Designing a minibinder against a putative restriction endonuclease domain

How can a small helical protein grip a surface that is partly oily and partly polar? Burying nonpolar side chains is favorable, but polar groups stripped of water need new partners. The target, a bacterial putative restriction endonuclease domain-containing protein, presents both kinds of surface to a 90-residue binder. All structures and binding outcomes here are computed predictions, with nothing measured in an assay.

Target sequence: MKDEGHSGTDRTKKGEAEMTIAPDKLPMVSAVNNIQGPGQGRWTYEDYAALPDDGKRYEIVDGVLYMAPSPGRWHQKAIGKLYNYLSRYIDDEKLGEVYIAPFDVVLAYNQTVQPDVSVILNDHRDRITDNHIVGAPDLVVEVISPGSAGYDRREKQNMYARAGVPEYWLVDPAAHTVEVLSLEYSEYRSLGVFQGKATLPTRLIASFPVHVEQFFA

Starting binder: SKNGLTDEQRREAARAIRAKFAAIRRALAAVDPGDRAGHGRIFQATFLLIVYLEDFIDGADDPEDPLTREARRILARAQRIFARLKRRLE

Co-folded model of the target and the binder:
């Protein structure tokens, strides 16, 4: 029952000036087949809630149990910047609330995830409880890595679209970019990939005057 | 800081619970017997309300306060609706 939760230290020896972890050696997000449970495709919220606390992060997408690796330092730094700016322009302005992982978002009986950042605007405050966001956030932000990019762009993107999440940001800390996806007709349309001094074409508030480079400073 | 809801926040949550449950009952009364997608949507809404109710009840400082007692009554009803819909959709 006592599982090691993460091996969280970034460290380099020879490549210290450039990289701490090579992308090809990072753990991949994958379906978990070695956890006792109802079988892949049949995982439910009740099964998820009964999992022992082993220090690992699990998500259920379409009844499939996935394990996400612990975030590295660049992920955590980007999440912190995203939270600070989103909170400044949303939470501090009393337009809504902003949350960071770990905090469960329960989208359906077989859909439970922990987005890196979630935004709930005032019209949907009744989706927030002490322990969960129950239903679709107004914005979900995922900070990607080589090991999670496929999962974030396929499984989670499709799930968020079906759940009705109006806006989805994919943040790449290696590229210093943000892609903004807007929900149209049950599928996401990309509004573009932004970097540097660009601001984001978000529909969350009338003005979000943050330059993309500020998320990575 | 304390993680519990203020009294006002608990009253707001209780109003939301009542509204969500009323909406589920209206939808269940209106749905055509053969509309599998409609029953599926009601199933999901009922499930989400149950999660919300469990959190509300678990967060109570006094488990016997009137709002919590009401929430437990609604939970029991929502659980019966959920079980019926689950059987129907299996």
């Amino acid at each position: 029952m006592k599982d090691e939760g993460h091996s969280g230290t970034d460290r380099t020896k020879k490549g210290e000036a450039e990289m701490t972890i090579a992308p090809d050696k990072l753990p991949m997000v994958s379906a978990v087949n070695n956890i006792q449970g109802p079988g892949q495709g049949r995982w439910t919220y009740e099964d998820y809630a009964a999992l022992p606390d082993d220090g690992k992060r699990y998500e259920i997408v379409d009844g499939v149990l996935y394990m996400a690796p612990s975030p590295g330092r660049w992920h955590q730094k980007a999440i912190g910047k995203l939270y600070n700016y989103l909170s400044r322009y949303i939470d501090d302005e009393k337009l809504g609330e902003v949350y960071i992982a770990p905090f469960d978002v329960v989208l359906a009986y077989n859909q439970t995830v922990q987005p890196d950042v979630s935004v709930i605007l005032n019209d949907h405050r009744d989706r927030i409880t002490d322990n969960h966001i129950v239903g679709a956030p107004d914005l979900v932000v995922e900070v990607i890595s080589p090991g999670s990019a496929g999962y974030d762009r396929r499984e989670k993107q499709n799930m968020y679209a079906r759940a009705g999440v109006p806006e989805y940001w994919l943040v790449d800390p290696a590229a210093h970019t943000v892609e903004v996806l807007s929900l149209e007709y049950s599928e996401y349309r990309s509004l573009g990939v932004f970097q540097g001094k660009a601001t984001l074409p978000t529909r969350l508030i009338a003005s979000f005057p943050v330059h993309v480079e500020q998320f990575f400073a | 800081s304390k993680n519990g809801l203020t009294d006002e926040q608990r009253r707001e949550a209780a109003r939301a619970i009542r509204a969500k449950f009323a909406a589920i009952r209206r939808a269940l009364a209106a749905v055509d017997p053969g509309d599998r997608a409609g029953h599926g949507r009601i199933f999901q809404a009922t499930f989400l309300l149950i999660v919300y109710l469990e959190d509300f009840i678990d967060g109570a400082d006094d488990p016997e306060d009137p709002l919590t007692r009401e929430a437990r009554r609604i939970l029991a009803r929502a659980q019966r609706i959920f079980a019926r819909l689950k059987r129907r959709l299996e």

The site combines the target's Tyr45, Val106, Ala108, Tyr109 and Val134 with a polar stretch from Asp126 to His132. The binder meets it mainly through helix 2, assisted by helices 1 and 3. Each round makes one mutation in the best design so far.

Round 1. The mutation p.Phe43Asp replaces a ring on binder helix 2 that rests against target Tyr109. The variant's affinity is estimated to be far lower than that of the starting design. No reliable bound arrangement emerges, probably because a small, charged carboxylate cannot stand in for an aromatic surface.

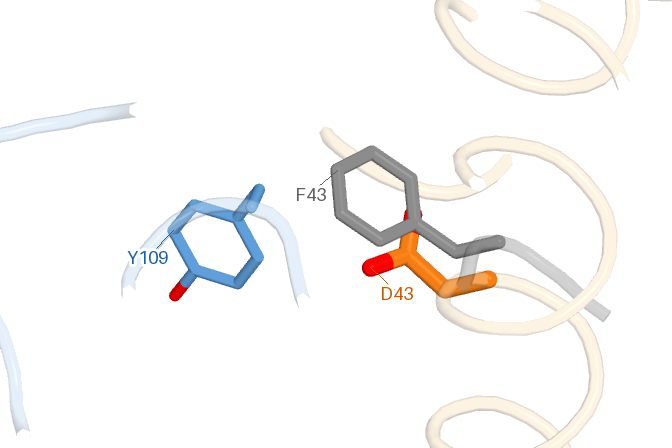
The p.Phe43Asp site beside Tyr109, with the old side chain gray, the new one orange and target residues blue. Dashes in these pictures mark polar contacts in a single prediction; the text goes by what most predictions agree on, which may be fewer bonds.

Round 2. On helix 3, p.Phe82Ile changes another ring touching target Tyr109. The predicted verdict is detrimental. Ile82 makes no lasting target contact and binder Lys86 loses its hydrogen bond to Tyr109, although binder Tyr52 gains contact with target Arg127. Isoleucine may be too short to reach the tyrosine.

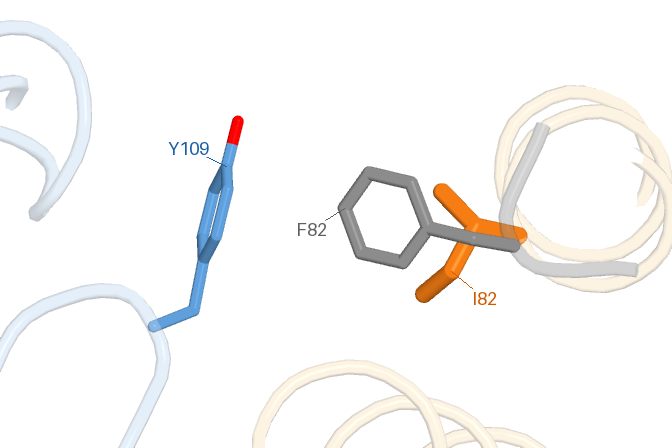
Close-up of p.Phe82Ile with target Tyr109.

Round 3. In helix 2, p.Leu48Arg alters a side chain lying against target Val106 and Val134. As far as predicted binding goes, it is strongly detrimental. The variant cannot be placed on the target with confidence, plausibly because valines offer nothing to compensate a buried charge.

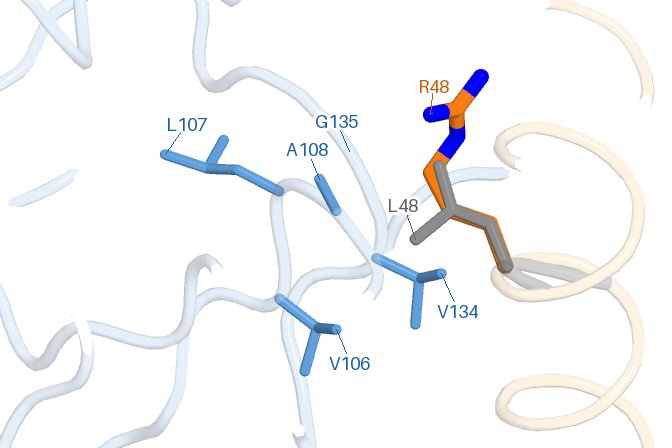
The p.Leu48Arg variant laid onto the earlier pose, with target Val106, Leu107, Ala108 and Val134.

Round 4. The mutation p.Phe47Asp replaces the helix 2 ring spanning target Tyr45, Val106, Ala108 and Tyr109. Modelled affinity is much lower than that of the best design so far. The binding geometry becomes uncertain; aspartate presumably leaves this nonpolar patch uncovered while bringing a charge to it.

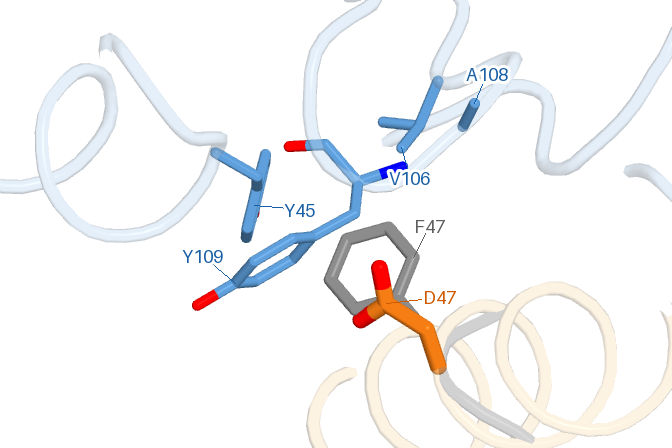
The p.Phe47Asp variant laid onto the earlier pose, with target Tyr45, Val106, Ala108 and Tyr109.

Round 5. With p.Phe47Met, the same ring between target Tyr45 and Tyr109 becomes a flexible nonpolar chain. Predicted affinity is severely compromised. Again no dependable complex appears, suggesting that this position needs a particular shape as well as hydrophobicity.

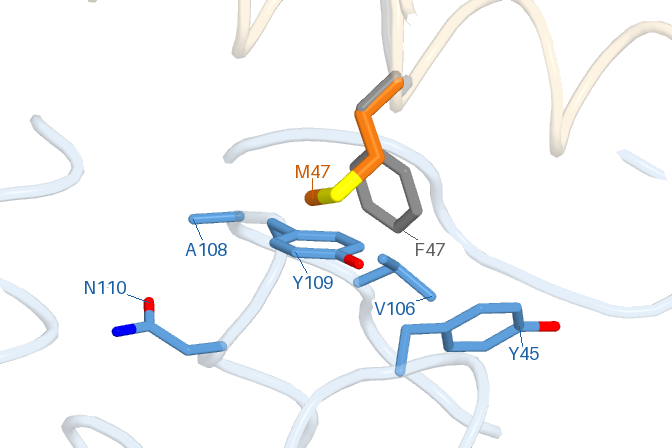
The p.Phe47Met variant laid onto the earlier pose, with target Tyr45, Val106, Ala108 and Tyr109.

Round 6. The mutation p.Val51Met lengthens a helix 2 residue touching target Tyr45 and His132. Affinity is estimated to be lower than that of the best design so far. Met51 keeps those neighbors and also reaches Val106 and Val134, so broader contact need not help. Crowding or the cost of ordering a flexible chain may outweigh it.

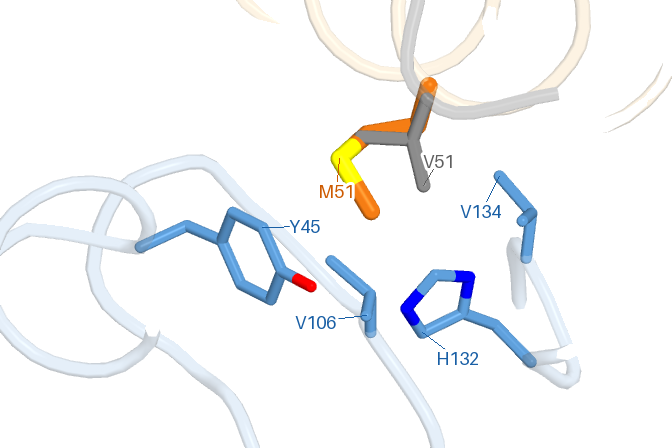
Close-up of p.Val51Met with target Tyr45, Val106, His132 and Val134.

Round 7. Farther along helix 2, p.Asp58Glu changes a residue with no consistent target contact. The computed verdict is beneficial, and the mutation is carried forward. Glu58 hydrogen-bonds to target Asn131; the extra methylene likely brings the same carboxylate within reach.

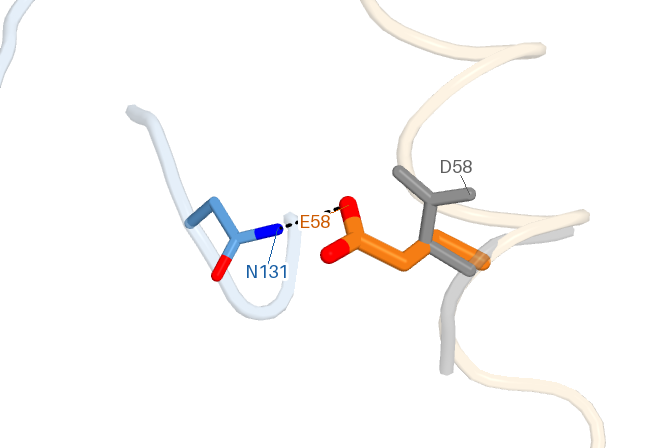
Close-up of p.Asp58Glu with target Asn131.

Round 8. The mutation p.Phe82Met returns to the helix 3 ring against target Tyr109. For predicted binding, it is strongly detrimental. Like isoleucine, methionine fails to hold the target, and binder Lys86 loses its hydrogen bond. Since even this longer chain falls short, the flat ring itself probably matters, perhaps by steadying Tyr109 for the lysine.

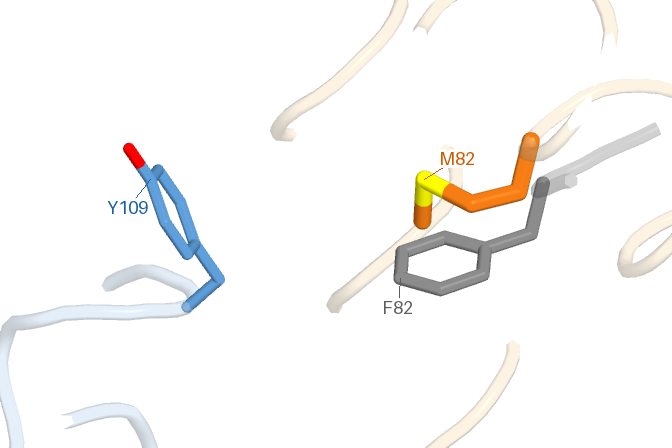
Close-up of p.Phe82Met with target Tyr109.

Round 9. In helix 2, p.Asp55Leu removes a carboxylate that hydrogen-bonds to target Thr129, Asn131 and His132. Modelled affinity is far below that of the best design so far. Leu55 touches Thr129 and His132 without those bonds, the binder shifts, and its Val51 loses His132. This target loop appears to need a polar partner.

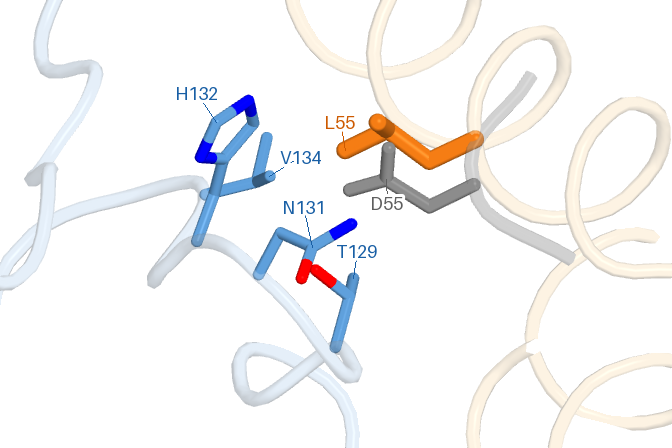
Close-up of p.Asp55Leu with target Thr129, Asn131, His132 and Val134.

Round 10. On helix 1, p.Lys20Val replaces a lysine that forms a salt bridge with target Asp126. Predicted affinity is badly compromised. Val20 has no stable contact, the binder moves, and its Val51 loses target Val134. The charge pair probably helps hold the binder in position.

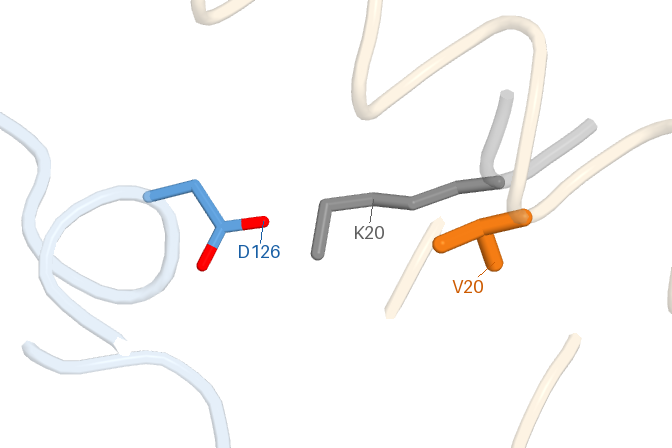
Close-up of p.Lys20Val with target Asp126.

Round 11. The mutation p.Val51Met is now made in the design carrying Glu58, where the valine touches target Tyr45, His132 and Val134. Affinity is again estimated to be lower than that of the best design so far. Methionine adds Val106 to these contacts, but the repeated result suggests that a compact side chain fits better.

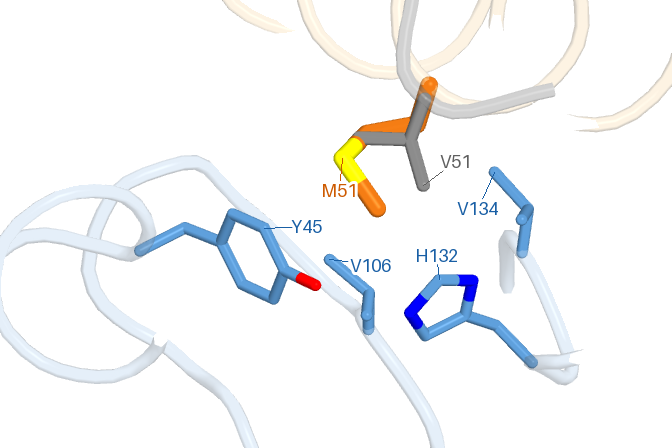
Close-up of p.Val51Met in this background, with target Tyr45, Val106, His132 and Val134.

Round 12. With p.Phe47His, a smaller polar ring replaces the one covering target Tyr45, Val106, Ala108 and Tyr109. The predicted verdict is strongly detrimental. No trustworthy placement results, so aromaticity alone seems insufficient; histidine's nitrogens may be poorly satisfied here.

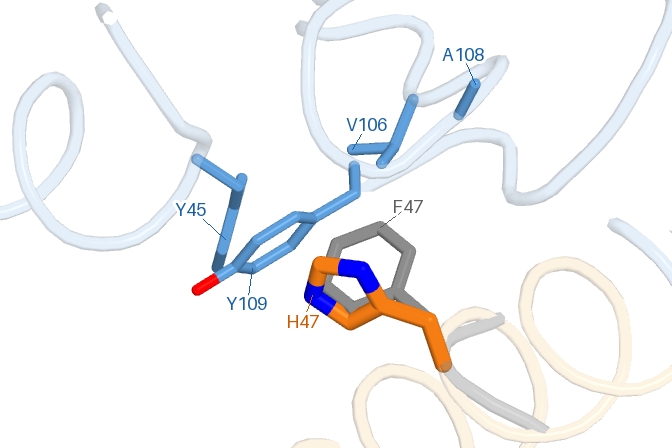
The p.Phe47His variant laid onto the earlier pose, with target Tyr45, Val106, Ala108 and Tyr109.

Round 13. In the binder's N-terminal loop, p.Leu5Ala trims a residue that only grazes target Asp130. As far as predicted binding goes, it is beneficial, and it is kept. Ala5 makes no persistent target contact, and binder Val51 loses target Val134. The contacts do not explain the gain.

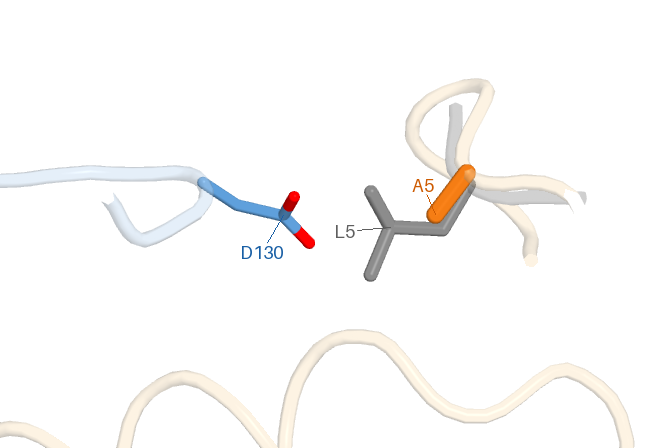
Close-up of p.Leu5Ala with target Asp130.

Round 14. The mutation p.Tyr52Trp enlarges a helix 2 residue that touches target Asp126 and Thr129 and hydrogen-bonds to the Asp126 backbone. Modelled affinity is lower than that of the best design so far. Trp52 keeps both neighbors and adds Arg127, but loses the hydrogen bond. Its bulk may fit this polar edge poorly.

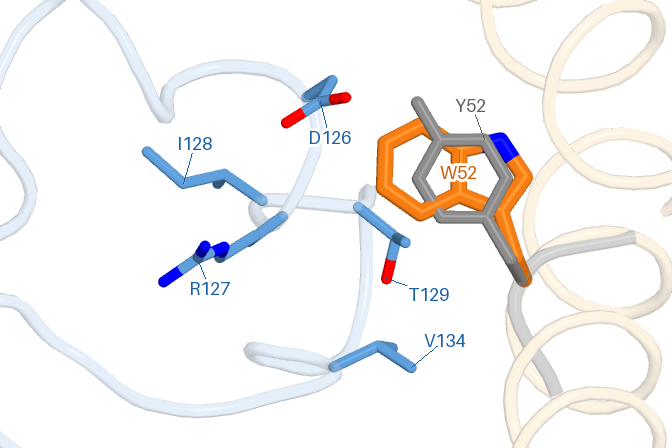
Close-up of p.Tyr52Trp with target Asp126, Arg127, Thr129 and Val134.

Round 15. On helix 1, p.Ala16Arg replaces a small residue that brushes target Asp126. Predicted affinity is heavily compromised. Arg16 lies against Asp126 and forms a salt bridge, so the contacts do not account for the loss. It might compete with binder Lys20 for the same carboxylate.

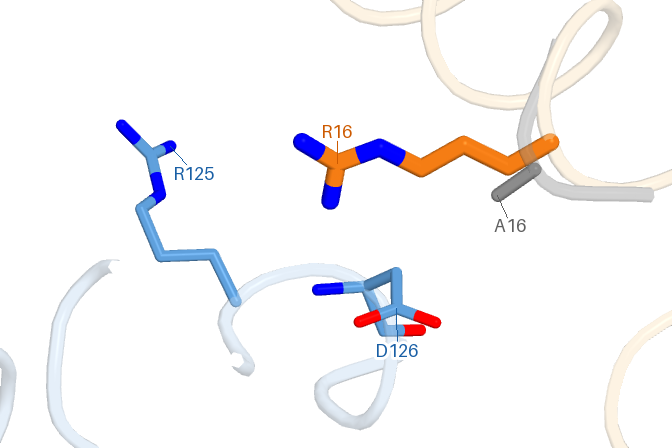
Close-up of p.Ala16Arg with target Arg125 and Asp126.

Round 16. The mutation p.Phe47Leu puts a branched aliphatic group in place of the ring on target Tyr45, Val106, Ala108 and Tyr109. Affinity is estimated to be lower than that of the best design so far, though the drop is milder than for other replacements here. Leu47 loses Val106 but keeps the rest, while binder Val51 regains target Val134. Leucine probably mimics the ring's nonpolar shape only partly.

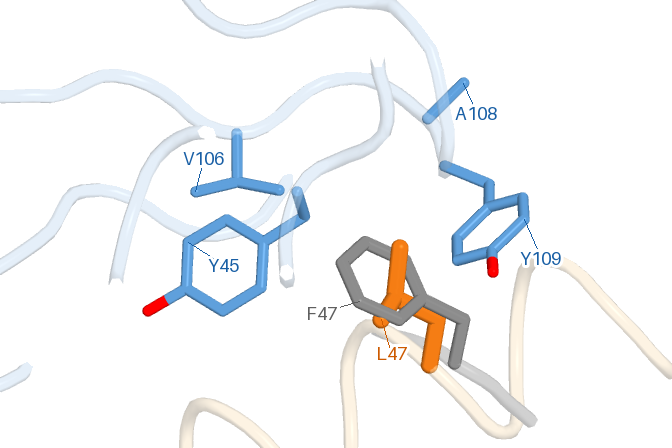
Close-up of p.Phe47Leu with target Tyr45, Val106, Ala108 and Tyr109.

Round 17. With p.Tyr52Leu, a smaller side chain replaces the tyrosine that touches target Thr129 and hydrogen-bonds to the Asp126 backbone. The computed verdict is beneficial, and the mutation is retained. Leu52 instead meets target Val134, as does binder Val51, while binder Asp55 loses some close contact with target Asn131. The tyrosine's hydrogen bond is thus dispensable, and leucine likely succeeds where tryptophan does not by joining the nonpolar cluster.

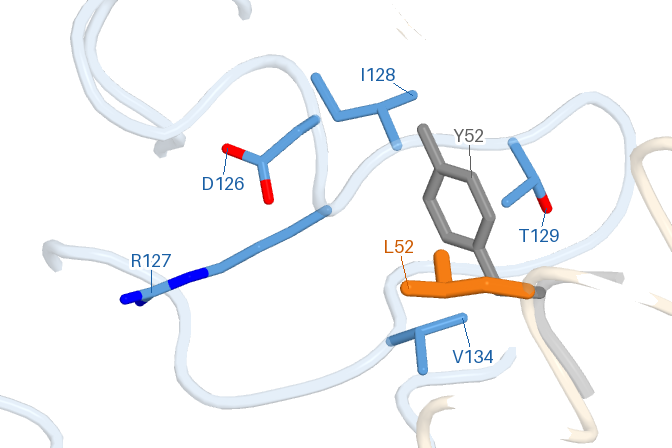
Close-up of p.Tyr52Leu with target Asp126, Arg127, Thr129 and Val134.

The best design overall is p.Leu5Ala + p.Tyr52Leu + p.Asp58Glu. It has a confidently modelled interface and is predicted to bind far better than the starting design.

Final binder: SKNGATDEQRREAARAIRAKFAAIRRALAAVDPGDRAGHGRIFQATFLLIVLLEDFIEGADDPEDPLTREARRILARAQRIFARLKRRLE

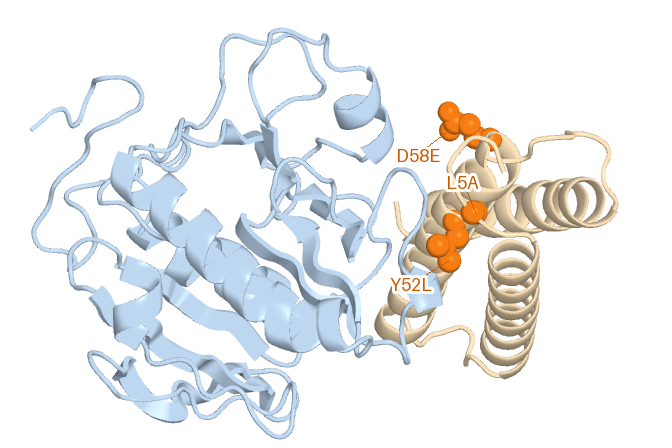
The final complex, with the target pale blue, the binder pale orange and side chains that differ from the start as orange spheres.

For this target, the predictions favor a closely fitted nonpolar center. Binder Phe47 covers the patch from target Tyr45 to Tyr109, while binder Phe43 and Phe82 meet Tyr109. Binder Leu48, Val51 and Leu52 supply aliphatic surface around target Val134.

Around that center, they favor well-placed polar partners: binder Asp55 for target Thr129, Asn131 and His132, Glu58 for Asn131, and Lys20 for Asp126. In the final model, binder Gln44 and Lys86 also hydrogen-bond to target Tyr109, and binder Asn3 to target Asp130, though none is tested by mutation. Alanine is preferred to leucine at binder position 5, for unclear reasons.

The predictions disfavor charge at binder positions 43, 47 and 48, replacing phenylalanine at 47 or 82, and nonpolar substitutes at 20 or 55. They also disfavor added bulk at 16, 51 and 52, even when it brings new contacts.